An antibody Fv against a mycobacterial DUF5655 protein

The binder covered a patch of β-strands and neighbouring loops on a DUF5655 domain-containing protein from Mycobacteriaceae, where aromatic side chains lay among polar and acidic ones.

Target: MTVVDDWQRTCSEFRIEEIWTGVFASGFGEVGDGRSFSFHTEQHRLVVDIYRPRLAGPVPHDEDVVARGSRHLFEIDVTDERSLAAAVRDVVSGLTR

Starting Fv: VH: QVQLVESGGVVVQPGGSLRLSCAASGFTLSRSQMHWVRQAPGKGLEWVSLITWLPSDKHYSDSVKGRFTISRDNSKNSLYLQMNSLRTEDTALYYCAKMSSSSSMRNPFDAWGQGTLVTVSS VL: QSVLTQPPSASGTPGQRVTISCSGSSANIGLFSVNWYQHLPGTAPKLLIYSNNKRPSGVPDRFSGSKSGTSASLAISGLQSEDEADYYCAAQDTTTPYVFGGGTKLTVL

Predicted structure:
């Protein structure tokens, strides 16, 4: 069981589909309610976009963004998948309350 | 089977422009992190550029910043490198490469093309 | 000069063990996993070792990798003529998304 699988089982529909760790981290996944999200690092911040449900195509565009949030990378170990995934979940959770 | 095939490498004069293509098959390009890596004659591999799943999330080496643009056409499952203001030091064999996700392999390049040769000379 | 330092060449005879070093810094090998690529000129580079010491499917177990501090090593035991190639270490870096060693040309005699 991977860290990604463990997170999916805990939050029935939340999942990260792909994740690339590092200083230039990025990835994407599903919120769990029909909305998708993406994340990437930008300078010293983790940036998360939440997209509207039912995208017209396979890749979201700026017009699809319904929420955006970020947090400083200061206390996030972006080289560790579990730490990065937890930070992403926290930002997504804060944007979708 | 995953395949990457680069094309468009030709001889071009300094100051000129050239667009390289990388045709992908056996995986979904739009859901992948893709890179360009080059090898100058008699030299080693040098990282050039990347584009992530998010189309606006692009990065460049300092040696090409402002001159090269990476892009992707998901309908053609193809990656591109637009090269402007070419210099003799840009002469190299150019590879496209797919980076594996961390959940699989912690970010190595797990697929490469055979390269396309760009020669910048007068 | 390349960000990661490798010897420019190495050699051995069939059956010998050869080791290729890779020296980096706290900004790359000290923080990130090391990967190794085998490259036969005229062909696509091939992933040989990932996550410091793991082999992808199809890579013989005579290839092994290790990492200590800011340095890494590729070892090839039971050297064979088909191992003649260029070998590159690589890792992520804090300022450049991915960096390579200068490459080591391995000759099998």
């Amino acid at each position: 069981m991977t860290v990604v699988d463990d997170w999916q089982r805990t939050c029935s529909e939340f999942r990260i589909e792909e994740i690339w760790t590092g200083v230039f981290a990025s990835g994407f996944g599903e919120v769990g309610d029909g909305r998708s999200f993406s994340f990437h690092t930008e300078q010293h911040r983790l940036v998360v976009d939440i997209y509207r449900p039912r995208l017209a195509g396979p890749v979201p565009h700026d017009e699809d963004v319904v929420a955006r949030g970020s947090r400083h990378l200061f206390e996030i170990d972006v080289t560790d998948e579990r730490s990065l995934a937890a930070a992403v979940r926290d930002v997504v959770s804060g944007l979708t309350r | 089977q995953v395949q990457l095939v680069e094309s468009g490498g030709v001889v071009v004069q300094p100051g000129g422009s050239l667009r390289l293509s990388c045709a992908a098959s056996g995986f979904t390009l739009s859901r992948s992190q893709m890179h360009w890596v080059r090898q100058a004659p008699g030299k080693g591999l040098e990282w050039v550029s990347l584009i992530t799943w998010l189309p606006s999330d692009k990065h460049y080496s300092d040696s090409v910043k402002g001159r090269f643009t990476i892009s992707r056409d998901n309908s053609k499952n193809s990656l591109y490198l637009q090269m402007n203001s070419l210099r003799t030091e840009d002469t190299a064999l150019y590879y496209c490469a797919k980076m594996s996700s961390s959940s699989s392999m912690r970010n190595p390049f797990d697929a490469w093309g055979q390269g396309t040769l760009v020669t910048v000379s007068s | 000069q390349s960000v990661l330092t490798q010897p420019p060449s190495a050699s051995g005879t069939p059956g010998q063990r050869v080791t290729i070093s890779c020296s980096g810094s706290s900004a790359n090998i000290g923080l990130f996993s090391v990967n190794w690529y085998q490259h036969l000129p005229g062909t696509a580079p091939k992933l040989l070792i990932y996550s410091n010491n793991k082999r992808p499917s199809g890579v013989p177990d005579r290839f092994s990798g290790s990492k200590s501090g800011t340095s890494a090593s590729l070892a090839i035991s039971g050297l064979q003529s088909e191992d003649e190639a260029d070998y590159y270490c690589a890792a992520q870096d804090t300022t450049t998304p991915y960096v390579f060693g200068g490459g080591t040309k391995l000759t099998v005699l």

All structures and binding changes were computed predictions, not measurements. Binder residues are marked heavy or light and numbered sequentially along each chain; other residues are the target's. Each step was compared with the parent, the best design up to then.

The first step, heavy S102P, replaced a CDR-H3 serine that hydrogen-bonded to Thr21 and paired backbones with Ile19. With proline installed, the binder was predicted to be far inferior. No reliable pose emerged. Proline lacks both a hydroxyl and an amide hydrogen, so it probably could not sustain those bonds.

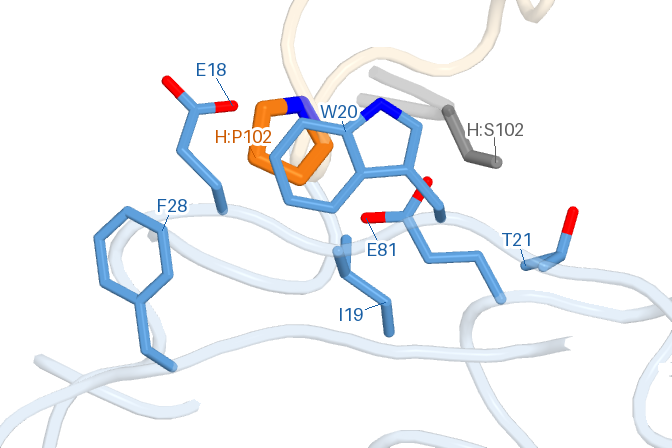
Heavy S102P, laid onto the parent's pose near Ile19 and Thr21, with the old side chain gray, the new orange and target residues blue. Each close-up shows one of several predicted models, with close polar atoms joined by dashes; a bond that most other predictions lack is treated as absent in the text.

Heavy S30V and S101Y came with light P97W. Heavy Ser30 had grazed Pro58 and Val59, heavy Ser101 had bonded to Glu18 beside Trp20, and light Pro97 had rested on Phe24. Predicted binding worsened sharply. The model could not place the binder confidently; any of the larger side chains might have caused crowding.

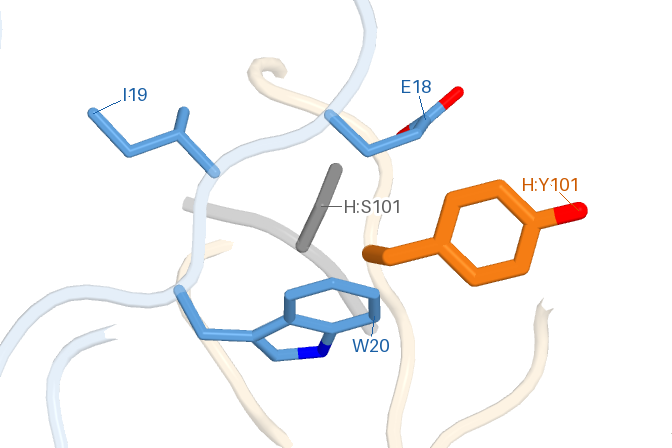
Heavy S101Y beside Glu18, Ile19 and Trp20.

Heavy P55F altered a CDR-H2 proline lying against Val59. For this variant, computed binding deteriorated greatly. The phenylalanine found no lasting partner, and the heavy Arg31–Glu17 salt bridge and heavy Gln33–Ser26 hydrogen bond disappeared, suggesting that proline's shape helped seat the binder.

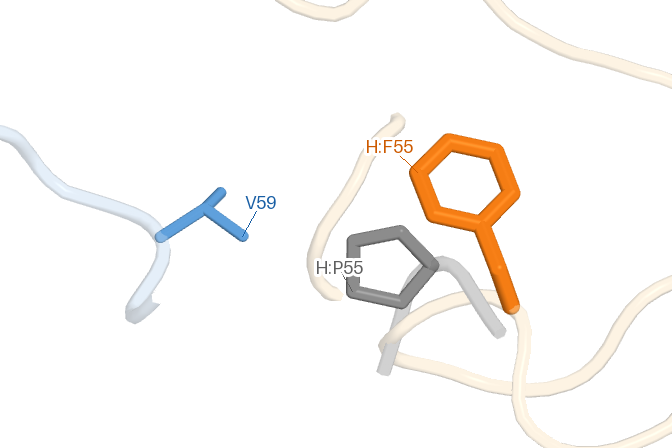
Heavy P55F near Val59.

Heavy S32T, S102L and N107Y followed. Heavy Ser32 had brushed Trp20, while heavy Ser102 and Asn107 both bonded to Thr21. Together the mutations gave a much poorer predicted binder, with no dependable pose. Trading small polar groups for bulk around Thr21 was a plausible cause.

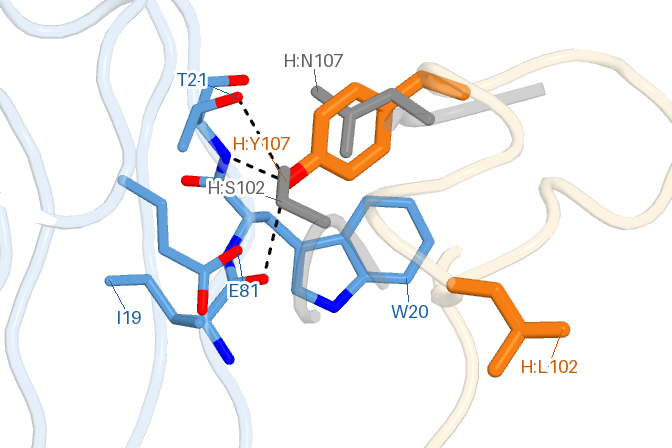
Heavy N107Y and S102L around Ile19, Trp20 and Thr21.

Light Q92T shortened a CDR-L3 glutamine that hydrogen-bonded to the Thr21 backbone. Modelled binding fell steeply, and the pose became uncertain. Threonine, although polar, was probably too short to reach.

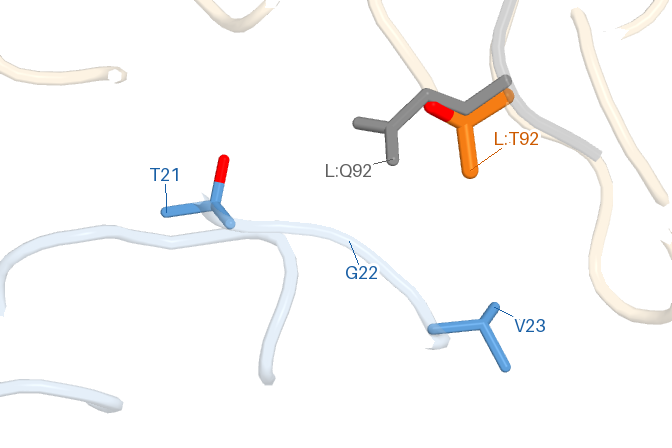
Light Q92T beside Thr21, Gly22 and Val23.

Heavy Q33R and S103R were combined with light L31G. Heavy Gln33 had touched Trp20 and bonded to Ser26; heavy Ser103 had skimmed Glu18, Ile19 and Glu81, and light Leu31 had skimmed Thr79. Predicted binding deteriorated markedly. Heavy Arg103 formed a salt bridge with Glu81, but heavy Arg33 lost the Ser26 bond and light Gly31 made no stable contact. The new charge pair apparently could not compensate.

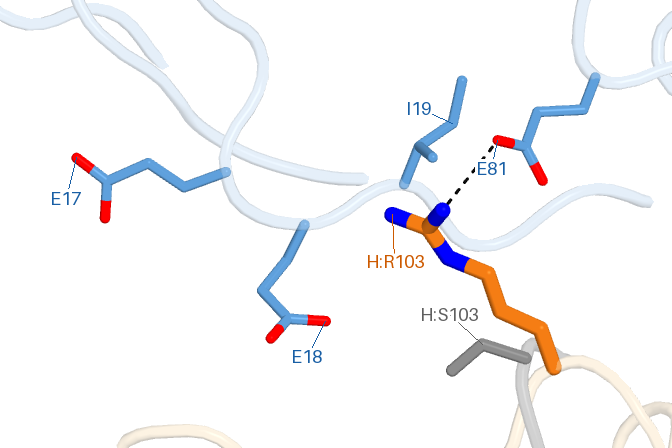
Heavy S103R near Glu18, Ile19 and Glu81, with the parent laid onto the variant's pose.

Heavy L54F, H59Q and S102Y changed residues that met His40, Phe24 and the Ile19–Thr21 stretch, respectively. With these installed, the binder was expected to be far weaker. The first two positions kept their partners, whereas heavy Tyr102 disengaged, again implicating the serine's loss without isolating it.

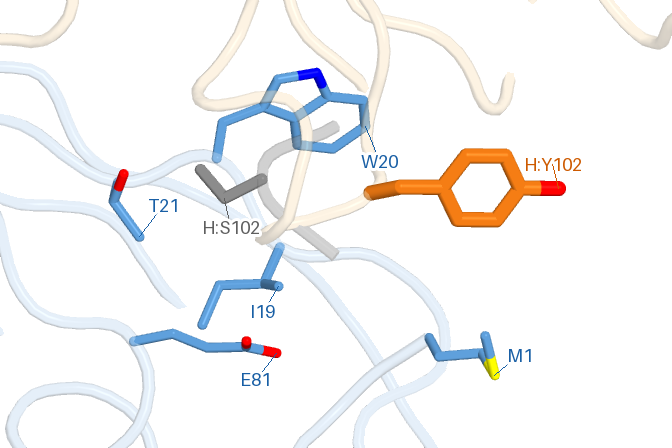
Heavy S102Y near Ile19, Trp20 and Thr21.

Heavy S101F removed the hydroxyl bonded to Glu18, and light T94M replaced a threonine touching Val23. Computed binding worsened greatly. The methionine retained Val23 and the phenylalanine spread across Glu18, Ile19 and Trp20, but the heavy Gln33–Ser26 bond broke. Nonpolar contact seemed a poor substitute for hydrogen bonding here.

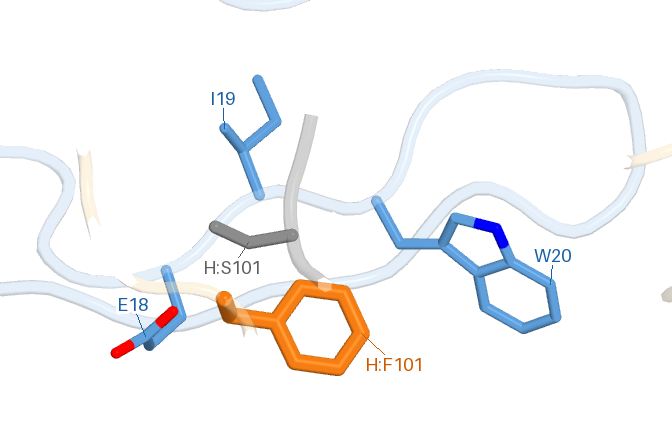
Heavy S101F beside Glu18, Ile19 and Trp20.

Heavy S101V changed the same serine, next to Glu18 and Trp20, on its own. Predicted binding deteriorated severely, leaving no trustworthy pose. Taken with the tyrosine and phenylalanine variants, this suggested that the site needed both small size and a well-placed hydroxyl.

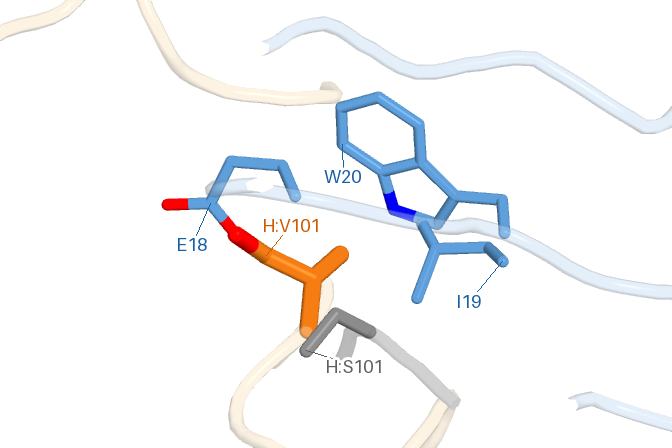
Heavy S101V beside Glu18, Ile19 and Trp20.

Heavy Q33R and S103R returned as a pair, replacing the glutamine at Trp20 and Ser26 and the serine near Glu81. The result was an inferior predicted binder. Heavy Arg103 touched Ile19 and Glu81 without a salt bridge, while the Ser26 bond and the heavy Met99 backbone bond to Trp20 were lost, perhaps explaining the decline. The milder drop suggested that light L31G had added to the earlier one.

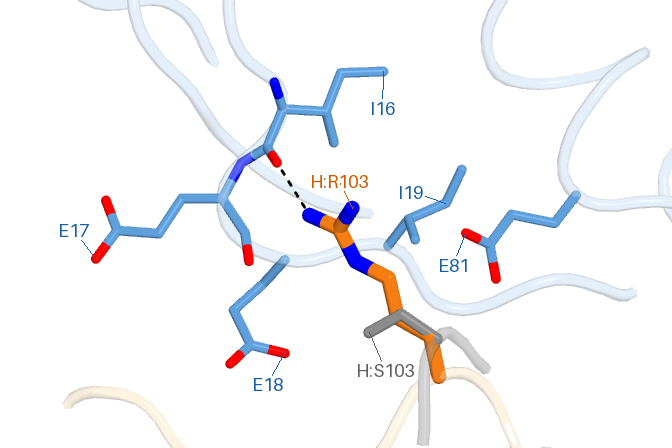
Heavy S103R near Ile19 and Glu81.

Heavy D57N and light P97M changed residues lying against His40 and Phe24, respectively. Modelled binding improved, and this variant became the parent. Heavy Asn57 only grazed Ser26 and His40, but light Met97 reached Val23 and Phe24, and heavy Gln33, Leu50 and Met99 also closed on Phe24. Either better burial of that ring or removal of a negative charge facing an acidic target might have helped.

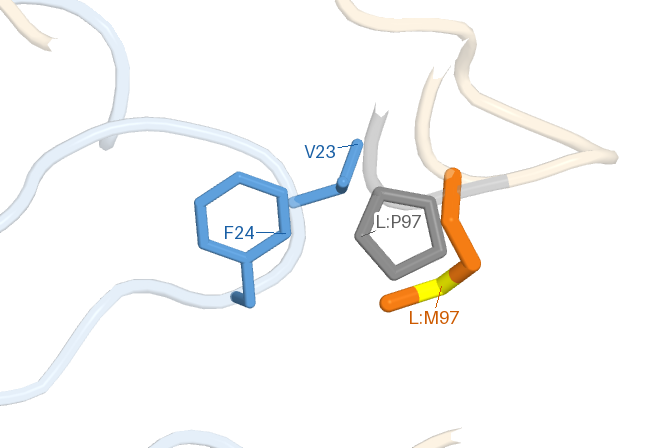
Light P97M beside Val23 and Phe24.

Heavy L54P and S102P were tried together. The leucine now lay loosely near Ser38, Tyr51 and Pro60, while the serine still bonded to Ile19 and Thr21. Predicted binding deteriorated drastically, with no settled pose. Heavy S102P had done as much alone, so little could be inferred about heavy L54P.

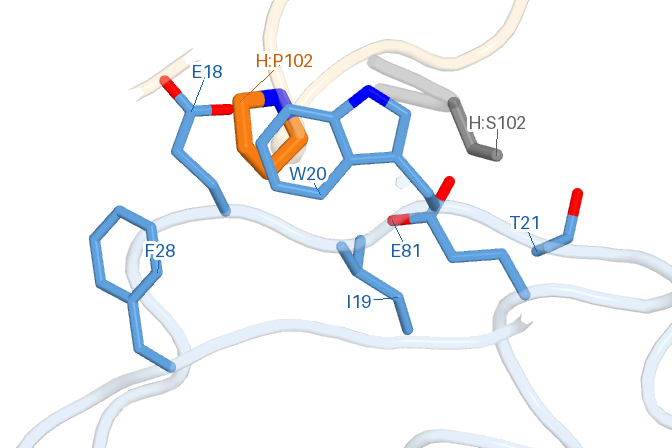
Heavy S102P, laid onto the parent's pose near Ile19 and Thr21.

Heavy P108V and light T95N changed residues without lasting target contacts, while light M97P reverted the methionine at Val23 and Phe24. The combination gave a superior predicted binder and was carried forward. Heavy Val108 stayed off the target, light Asn95 brushed Phe24, and light Pro97 rested on it. The ring's recently gained heavy-chain contacts vanished, but heavy His59 regained it, heavy Trp53 regained Tyr51, and heavy Arg106 bonded to the Ile19 backbone. The loops may have resettled, though no single mutation could be credited.

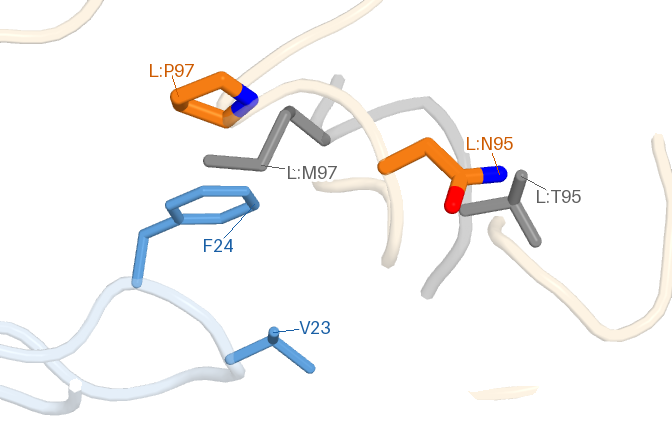
Light M97P and T95N beside Val23 and Phe24.

Heavy L54P was then made alone, at a leucine only loosely touching Ser38, His40, Asp49, Tyr51 and Pro60. Computed binding improved, giving a new parent. The proline settled against Ser38, and neighbouring heavy Trp53 reached Leu55. A stiffer CDR-H2 may have presented that tryptophan better.

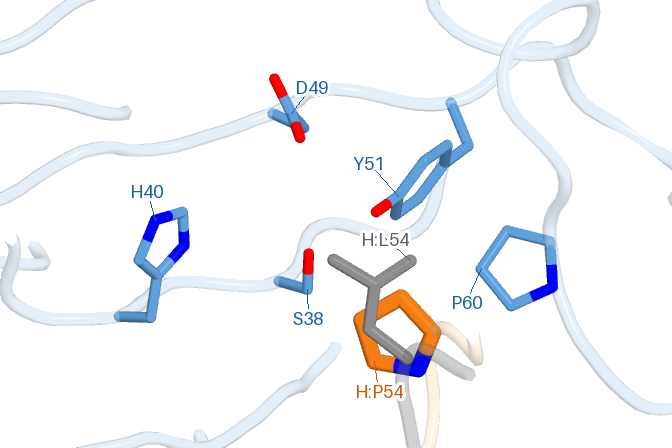
Heavy L54P among Ser38, His40, Tyr51 and Pro60.

Heavy S100V replaced a serine whose backbone bonded to Trp20. For this variant, predicted binding deteriorated. Valine made only glancing contact, and heavy Arg106 lost its hold on Ile19 and Trp20. The branched side chain probably distorted CDR-H3, showing how even a backbone bond could depend on side-chain identity.

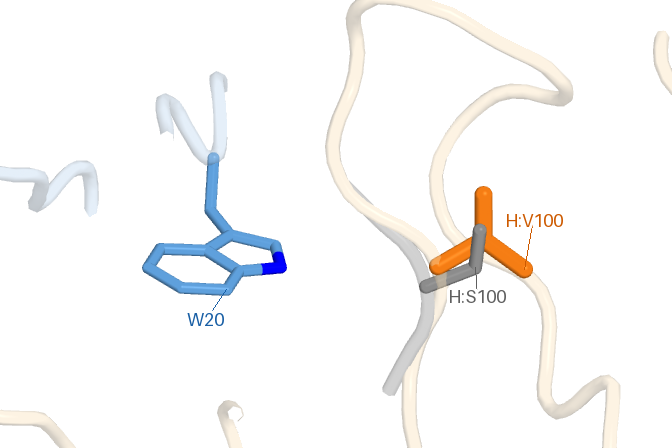
Heavy S100V beside Trp20.

Heavy R106G removed an arginine that bonded to the Ile19 backbone, touched Trp20 and Thr21, and formed a salt bridge with Glu81. With glycine installed, the binder was predicted to be roughly equivalent, and the parent was kept. The glycine made no lasting contact, but heavy Ser102 resumed bonding to Ile19, perhaps offsetting the loss.

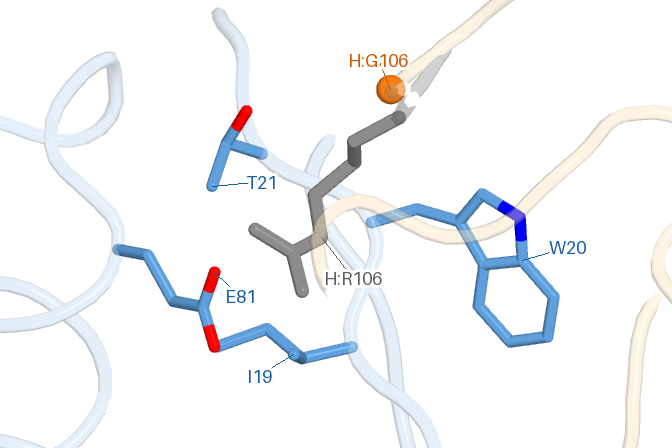
Heavy R106G near Ile19, Trp20, Thr21 and Glu81.

Heavy P54T and S103R came with light T96G, replacing the proline against Ser38 and residues that grazed Glu81 and Phe24, respectively. Modelled binding worsened sharply. Heavy Thr54 shifted to Pro60, heavy Arg103 reached Ile16 and Ile19, and light Gly96 lost contact. Looser loops may have been responsible, though the contacts did not settle the cause.

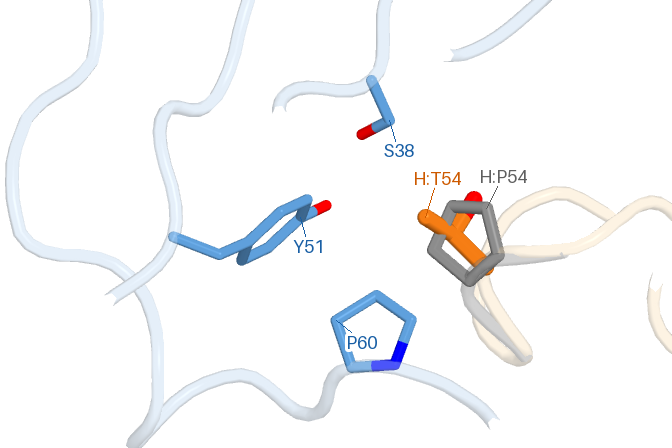
Heavy P54T near Ser38, Tyr51 and Pro60.

The best design carried heavy L54P, D57N and P108V with light T95N. It had a confidently modelled interface and was predicted to bind far better than the starting Fv.

Final Fv: VH: QVQLVESGGVVVQPGGSLRLSCAASGFTLSRSQMHWVRQAPGKGLEWVSLITWPPSNKHYSDSVKGRFTISRDNSKNSLYLQMNSLRTEDTALYYCAKMSSSSSMRNVFDAWGQGTLVTVSS VL: QSVLTQPPSASGTPGQRVTISCSGSSANIGLFSVNWYQHLPGTAPKLLIYSNNKRPSGVPDRFSGSKSGTSASLAISGLQSEDEADYYCAAQDTNTPYVFGGGTKLTVL

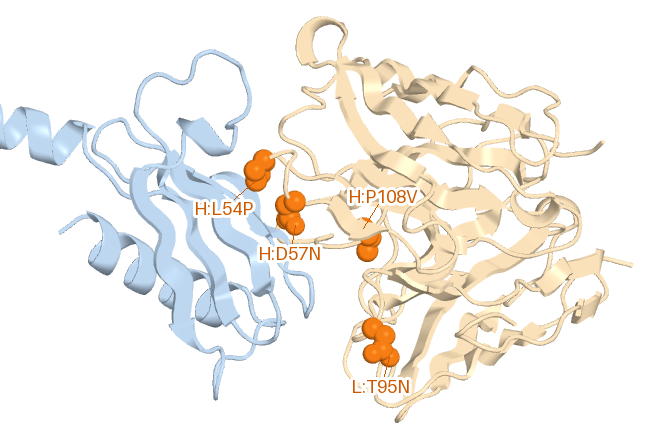
The final complex, with the target pale blue, the binder pale orange and side chains that differ from the start as orange spheres.

The predictions favored precise hydrogen bonding along the target's Glu18–Thr21 stretch: small serines at heavy 100 to 102, and glutamine's reach at light 92. Heavy Asn107 at Thr21, heavy Gln33 at Ser26 and heavy Arg31 at Glu17 completed the polar contacts, although their separate worth went untested. Heavy Trp53 supplied an aromatic ring against Phe28, Tyr51 and the Leu55–Pro60 loop, with prolines favored at heavy 54 and 55. Phe24 accommodated proline or methionine at light 97.

The predictions disfavored bulky, branched or proline replacements for those CDR-H3 serines, a shorter residue at light 92 and phenylalanine at heavy 55. Extra charge pairing offered little: every combination containing heavy Arg103 fared worse, and the heavy Arg106 salt bridge to Glu81 appeared dispensable.